Biochemist: The target is a cyclophilin TM1367-like domain-containing protein from Desulfarculaceae.

Target sequence: MPTPVRLVIEGLELLGHLDESPAGRALAVRLPLAWSAQRWGREYYGPLDQPVGEPAGEGRQEMAVGELAYHPESGLLCLFFGPTPMSRGDEPRAAFPVLPVGKLEGDWEALAALGPQAEGRLEAR

Starting binder: DEEYKEQFNKLGFVVEELDLEKGILTLRSKDNPEVSLKITVKDGELSMKYKGMNSEDKSKAMSALPTFLTILKKEKQ

Predicted structure:
């Protein structure tokens, strides 16, 4: 079963789930996780406060609005909420292949109004 | 001044090789010459080869990579 989660980031709350992929489960067993993110277009990405291993999976660059992804070699968590500088159209697009791990819903314009860096926390709910 | 080079330098790397037409970027650690990352973008596909990098090295280098790729796309082969 997917793991229900919330992301609290600079006072905003986004609700969703981690999926049952190896990467999604690797994150889930280590919740709560602190996240130090930086902005890149309509993406926040950055390291987690503790390691989650290098789970198996096939990465992709094409993402959906609200999608969480993880890059195991660097330990970066990514949240996509709209186009990035690498997008070919209106789709979110990662700079390099990342493992999808789940999806959030929330107020994307409020998220877009945050600054170039943001501190967050991913929690089980 | 090229913002991405300053970003990599602040993170402890120098740009050892840059060839925008061939899509090659090589980063080398300032403090440990055995630590490097080679990035190749060919036919729209990115490949990365790490040498001697621990998790922290990879996190730092990869955190600056989106800025470089944005600039590479604008200056497109």
């Amino acid at each position: 079963m997917p793991t229900p989660v919330r992301l609290v980031i600079e006072g905003l709350e986004l609700l969703g789930h981690l999926d049952e992929s190896p990467a999604g489960r690797a994150l889930a067993v280590r919740l709560p996780l602190a996240w130090s993110a930086q902005r890149w277009g309509r993406e926040y990405y950055g390291p987690l406060d503790q390691p989650v291993g290098e789970p198996a999976g096939e990465g992709r660059q094409e993402m959906a609005v609200g999608e969480l992804a993880y890059h195991p070699e660097s330990g970066l968590l990514c949240l996509f909420f709209g186009p990035t500088p690498m997008s070919r159209g209106d789709e979110p697009r990662a700079a390099f292949p990342v493992l999808p791990v789940g999806k959030l819903e929330g107020d994307w314009e409020a998220l877009a109004a945050l600054g170039p860096q943001a501190e967050g926390r991913l929690e089980a709910r | 001044d090229e913002e991405y080079k300053e970003q990599f330098n602040k993170l402890g790397f120098v740009v050892e090789e840059l060839d925008l037409e061939k899509g090659i970027l090589t980063l080398r650690s300032k403090d440990n010459p055995e630590v490097s990352l080679k990035i190749t973008v060919k036919d729209g596909e990115l490949s990365m080869k790490y040498k001697g990098m621990n998790s922290e090295d990879k996190s730092k280098a990869m955190s600056a990579l989106p800025t470089f790729l944005t600039i590479l796309k604008k200056e497109k082969q």

Structural biologist: All structures and binding effects here are computed predictions, not measurements.

Biochemist: On the binder's second helix, M62 rests against target S74 and F96, while S63's backbone hydrogen-bonds to target Y45. Would M62Q+S63N be expected to raise or lower binding?

Structural biologist: Lower it sharply, most likely. No reliable pose emerges. Glutamine may suit the hydrophobic F96 poorly, though either edit could be responsible. The starting design remains the baseline.

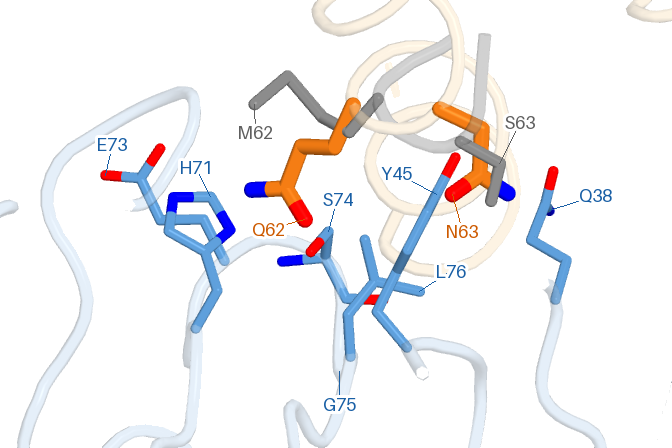
M62Q+S63N, overlaid on the earlier pose, has old side chains in gray, new ones in orange and target residues, including Y45 and S74, in blue. Each close-up shows one of several predicted models, with close polar atoms joined by dashes; the description keeps to bonds found in a majority of the models.

Biochemist: Binder Y50, on strand four, hydrogen-bonds to target E73; helical S59 grazes target P47, S74 and L76. What is predicted for Y50I+S59N?

Structural biologist: Decline, and a steep one. Isoleucine cannot make tyrosine's hydrogen bond, but without a dependable pose the cause is unclear.

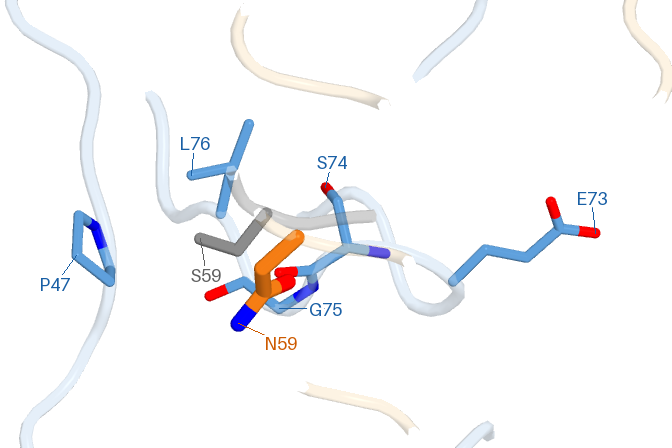
S59N is overlaid on the earlier pose near target P47 and S74.

Biochemist: L46W+M62N changes M62 and a strand residue that brushes target A95. Is predicted binding unchanged?

Structural biologist: No, it falls heavily, with no settled placement. Tryptophan might crowd its neighbors, or asparagine might sacrifice methionine's packing.

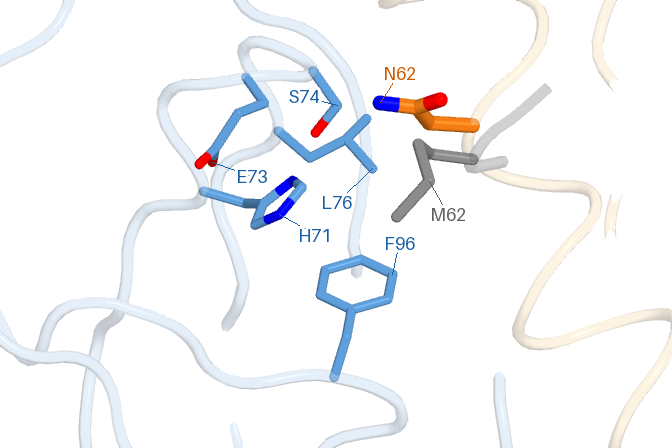
M62N is shown near target S74 and F96.

Biochemist: Binder L69, further along M62's helix, contacts target A95. Is M62K+L69A expected to keep, gain or lose binding?

Structural biologist: Likely to lose a great deal. The pose is uncertain, but adding charge and shortening leucine could both weaken hydrophobic packing.

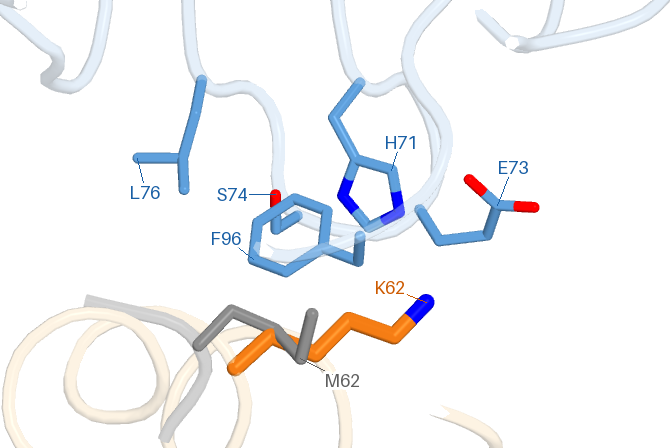
M62K is shown near target H71 and F96.

Biochemist: Binder Q7, on helix one, lacks steady target contact; L65, on helix two, touches target F96. Does Q7K+L65V retain, exceed or fall short of the baseline's predicted binding?

Structural biologist: Exceeds it, becoming the baseline. K7 hydrogen-bonds to target Q38 and V65 still meets F96, although binder K73 leaves target M86. The new bond or the smaller side chain may help.

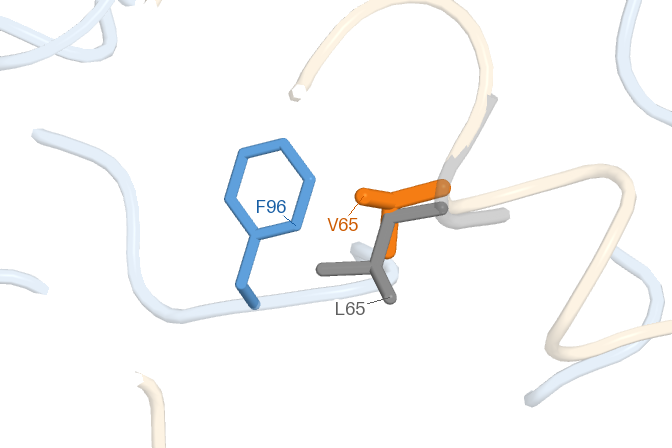
L65V is shown beside target F96.

Biochemist: Binder G44, in a loop, skims target M86, and V65 meets target F96. Briefly, how does G44L+V65K change modelled binding?

Structural biologist: It erodes it severely, leaving no trustworthy pose. Charge beside F96 could be costly, as could losing a flexible glycine.

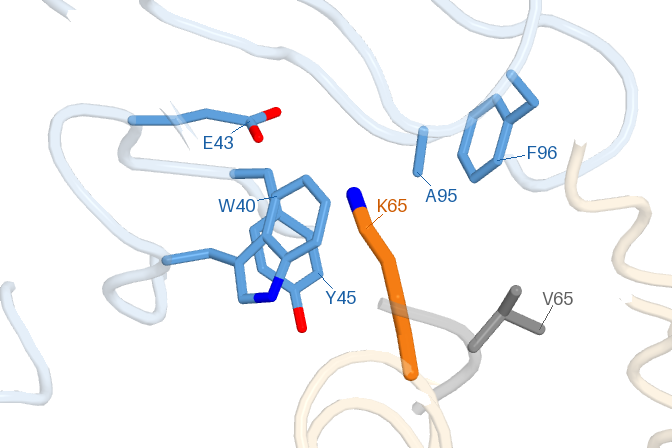
V65K is shown with target W40 and F96.

Biochemist: The binder's helical T70 hydrogen-bonds to target W40 and touches target P85. Would V65Y+T70V, which also alters that F96 contact, be expected to raise or lower binding?

Structural biologist: Lower it greatly, most likely. No clear pose forms; crowding at 65 or losing threonine's hydroxyl might explain it.

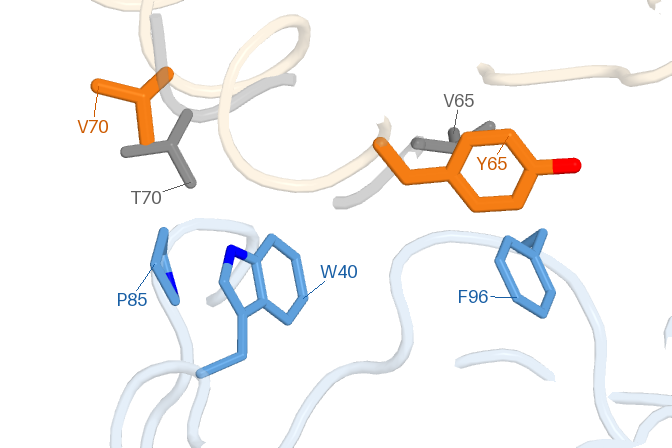
V65Y+T70V is shown with target W40, P85 and F96.

Biochemist: Binder K58, on helix two, lies against target E73 and S74. A verdict on the predicted effect of K58L+T70V?

Structural biologist: Decline, again large. L58 keeps those contacts, while V70 touches target W40 and P85 without the hydrogen bond. Despite new contacts elsewhere, including binder E45's salt bridge to target R88, that missing bond may matter, though T70V is not isolated.

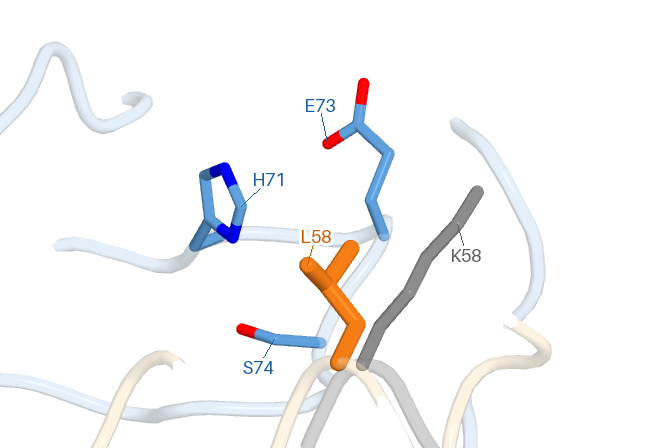
K58L is shown beside target E73 and S74.

Biochemist: Binder M48, on strand four, grazes target H71 and F96; M62 now contacts both, plus target S74. Does M48L+M62Y leave predicted binding unchanged?

Structural biologist: No, it drops steeply, and there is no reliable pose to explain why.

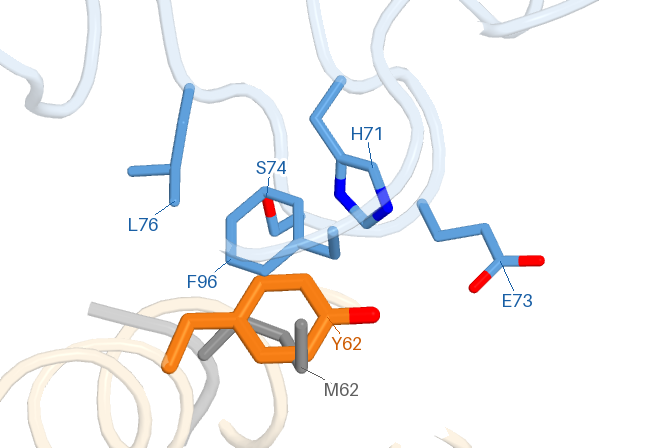
M62Y is shown near target H71, E73 and F96.

Biochemist: Binder K7 bonds to target Q38, and helical T67 brushes target W40. Is K7A+T67P expected to keep, gain or lose binding?

Structural biologist: Likely to keep about the same, so the baseline stays. A7 loses the bond, and P67 only skims target W40 and Y45. The Q38 bond seems dispensable.

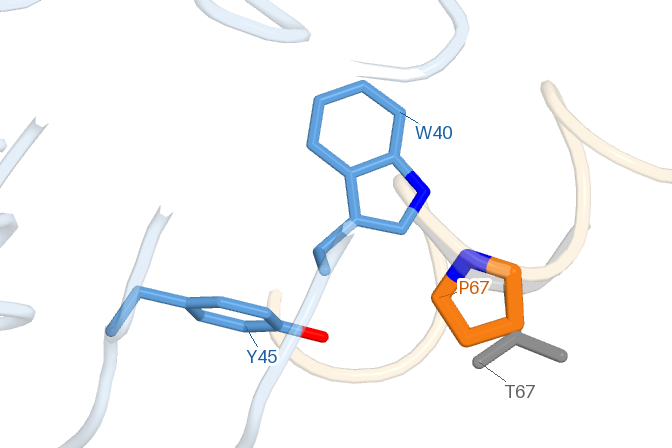
T67P is shown near target W40 and Y45.

Biochemist: Binder S59 now hydrogen-bonds to target S74's backbone, with M62 against target H71, S74 and F96. Does S59T+M62Y retain, exceed or fall short of the baseline's computed binding?

Structural biologist: Exceeds it, and both edits carry forward. T59 keeps the bond and reaches target P47, plausibly through its extra methyl. Y62 preserves methionine's contacts and hydrogen-bonds to target E73. Since M62Y fares badly alongside M48L, its value apparently depends on the accompanying edit.

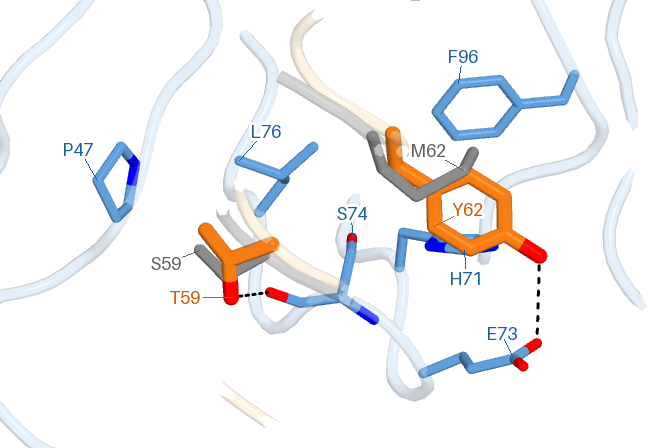
S59T+M62Y is shown with target P47, E73 and S74.

Biochemist: Beside V65, the binder's helical P66 touches target W40 and Y45, its backbone bonding to W40. How does V65L+P66K change predicted binding?

Structural biologist: It erodes it. L65 still meets target F96, and K66 adds a salt bridge to target E43 and contacts with target A95 and F96. However, binder L46 loses a recently gained F96 contact, and binder S63 its Y45 bond. Partly burying lysine may cost more than it returns.

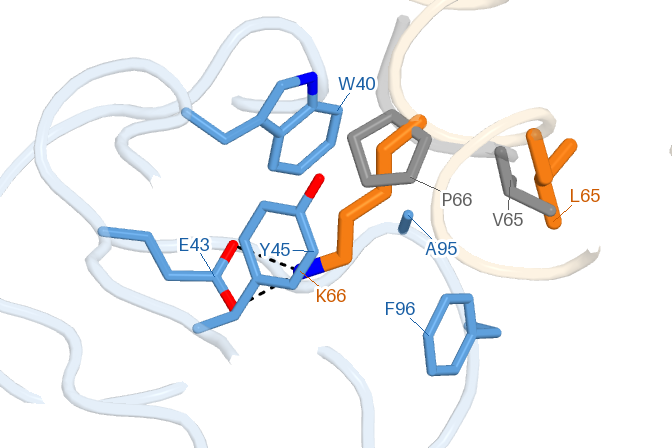
V65L+P66K is shown with target W40, E43 and F96.

Biochemist: L37V+P66Y replaces that same proline and a third-strand residue without steady target contact. Would it be expected to raise or lower binding?

Structural biologist: Raise it, most likely, giving a new baseline. Y66 keeps the backbone bond, nestles among target W40, Y45, A95 and F96, and hydrogen-bonds to target E43. A hydroxyl-tipped ring plausibly suits this aromatic patch with its acidic edge. V37 makes no steady contact but could contribute indirectly.

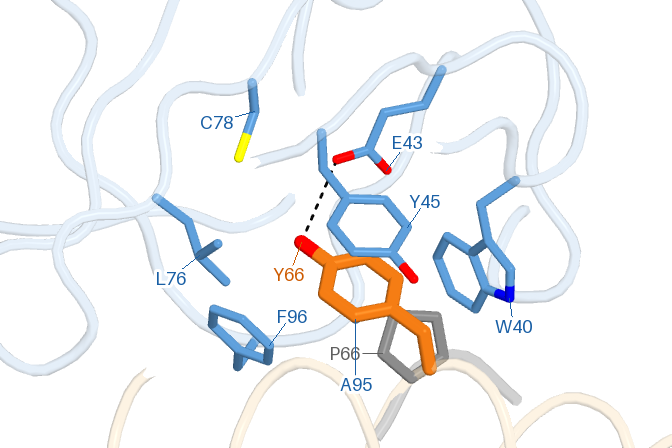
P66Y is shown among target W40, E43, Y45 and F96.

Biochemist: Binder Y62 bonds to target E73; K73, late in the binder's second helix, touches target P85 and bonds to its backbone. A verdict on the prediction on Y62L+K73P?

Structural biologist: Decline, a large one. L62 retains its other packing, but both it and binder Y50 lose E73, and P73 has no steady contact. Lost hydrogen bonds or proline's strain on the helix could be responsible.

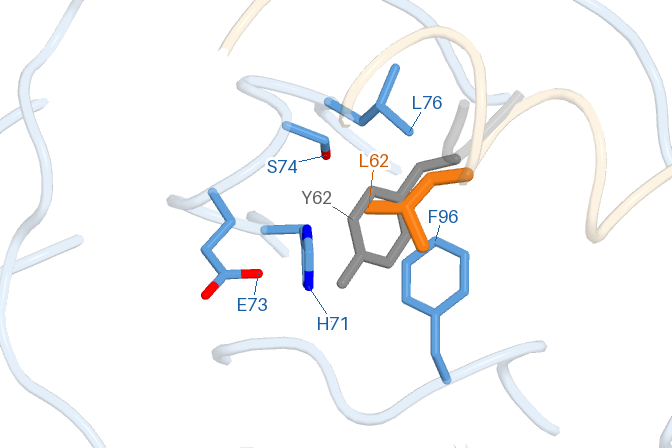
Y62L is shown near target H71, E73 and F96.

Biochemist: Binder S63 now only grazes target Y45 and L76. Does S63I+K73Y, also replacing the lysine at target P85, leave modelled binding unchanged?

Structural biologist: Yes, roughly, and the baseline stands. I63 rests against Y45 and L76, and Y73 against target M86. That packing may offset the lost P85 bond and binder T59's lost P47 contact.

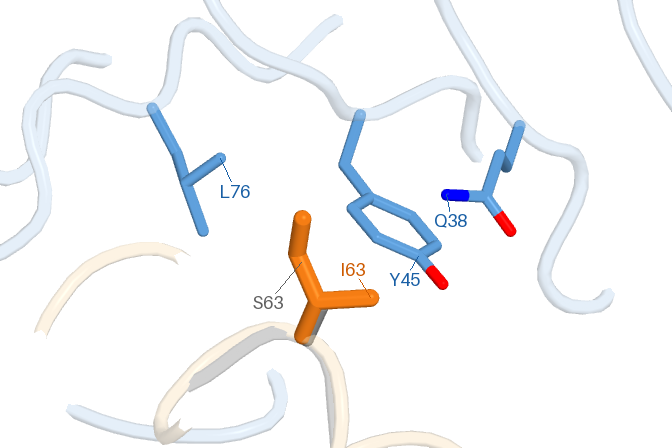
S63I is shown beside target Y45 and L76.

Biochemist: Binder G44 skims target M86, while Y62 contacts target H71, E73, S74 and F96. Does G44V+Y62K retain, exceed or fall short of the baseline's predicted binding?

Structural biologist: Falls far short. The mutant sits differently: K62 forms a salt bridge with target E54, bonds to target P72's backbone and touches S74, while V44 lacks steady contact. Losing the ring may remove an anchor.

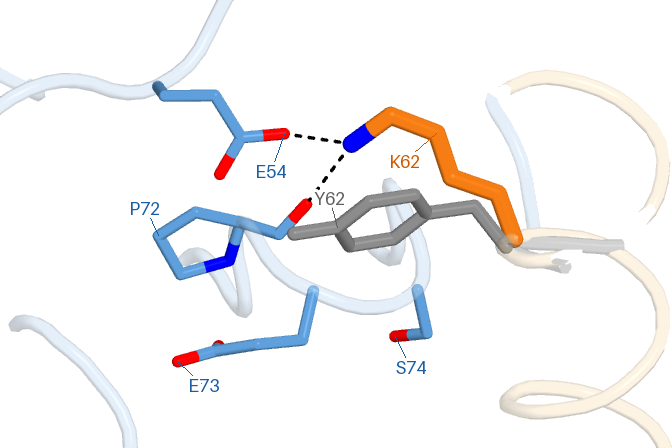
Y62K is shown near target E54, P72 and S74, with the old binder overlaid on the new pose.

Biochemist: Binder Y50 bonds to target E73, and S63 brushes target Y45 and L76. Is Y50L+S63I expected to keep, gain or lose binding?

Structural biologist: Likely to keep about the same, so neither edit is adopted. L50 scarcely reaches E73, while I63 contacts L76, perhaps compensating for the lost bond.

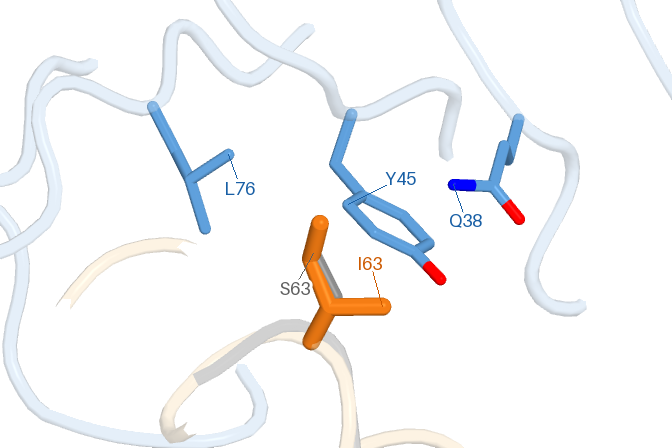
S63I is shown with target Q38, Y45 and L76.

Biochemist: Which design is best overall?

Structural biologist: Q7K+L37V+S59T+M62Y+L65V+P66Y, predicted to bind far better than the start, with a confidently modelled interface.

Its sequence: DEEYKEKFNKLGFVVEELDLEKGILTLRSKDNPEVSVKITVKDGELSMKYKGMNSEDKTKAYSAVYTFLTILKKEKQ

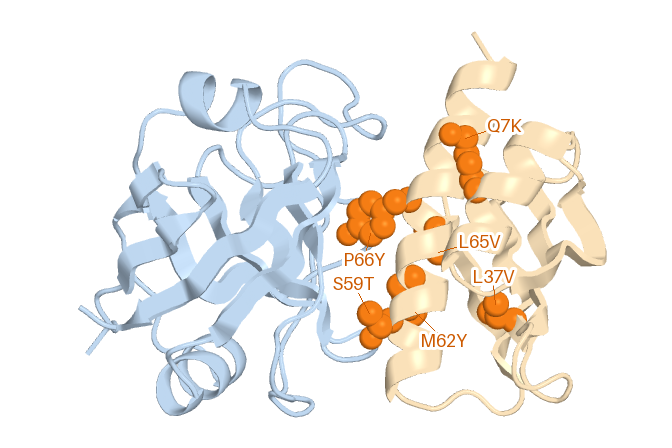
The final complex has the target in pale blue, the binder in pale orange and side chains differing from the start as orange spheres.

Biochemist: What does this target want from a binder?

Structural biologist: The predictions favor a helix combining hydrophobic packing with hydrogen bonds. Tyrosines at binder positions 62 and 66 cover the target's aromatic surface while bonding to its E73 and E43. Threonine suits 59, by target P47 and S74, and 70, bonding to target W40. Compact V65, with L46 and L69, supplies nonpolar contact around target F96 and A95. Binder Y50 and K73 add hydrogen bonds that appear replaceable when packing is gained.

They disfavor lysine at 62, 65 or 66; glutamine, asparagine or leucine at 62; tyrosine at 65; valine at 70; proline at 73; and branched replacements for G44. Because every mutant pairs edits, these individual preferences remain inferences.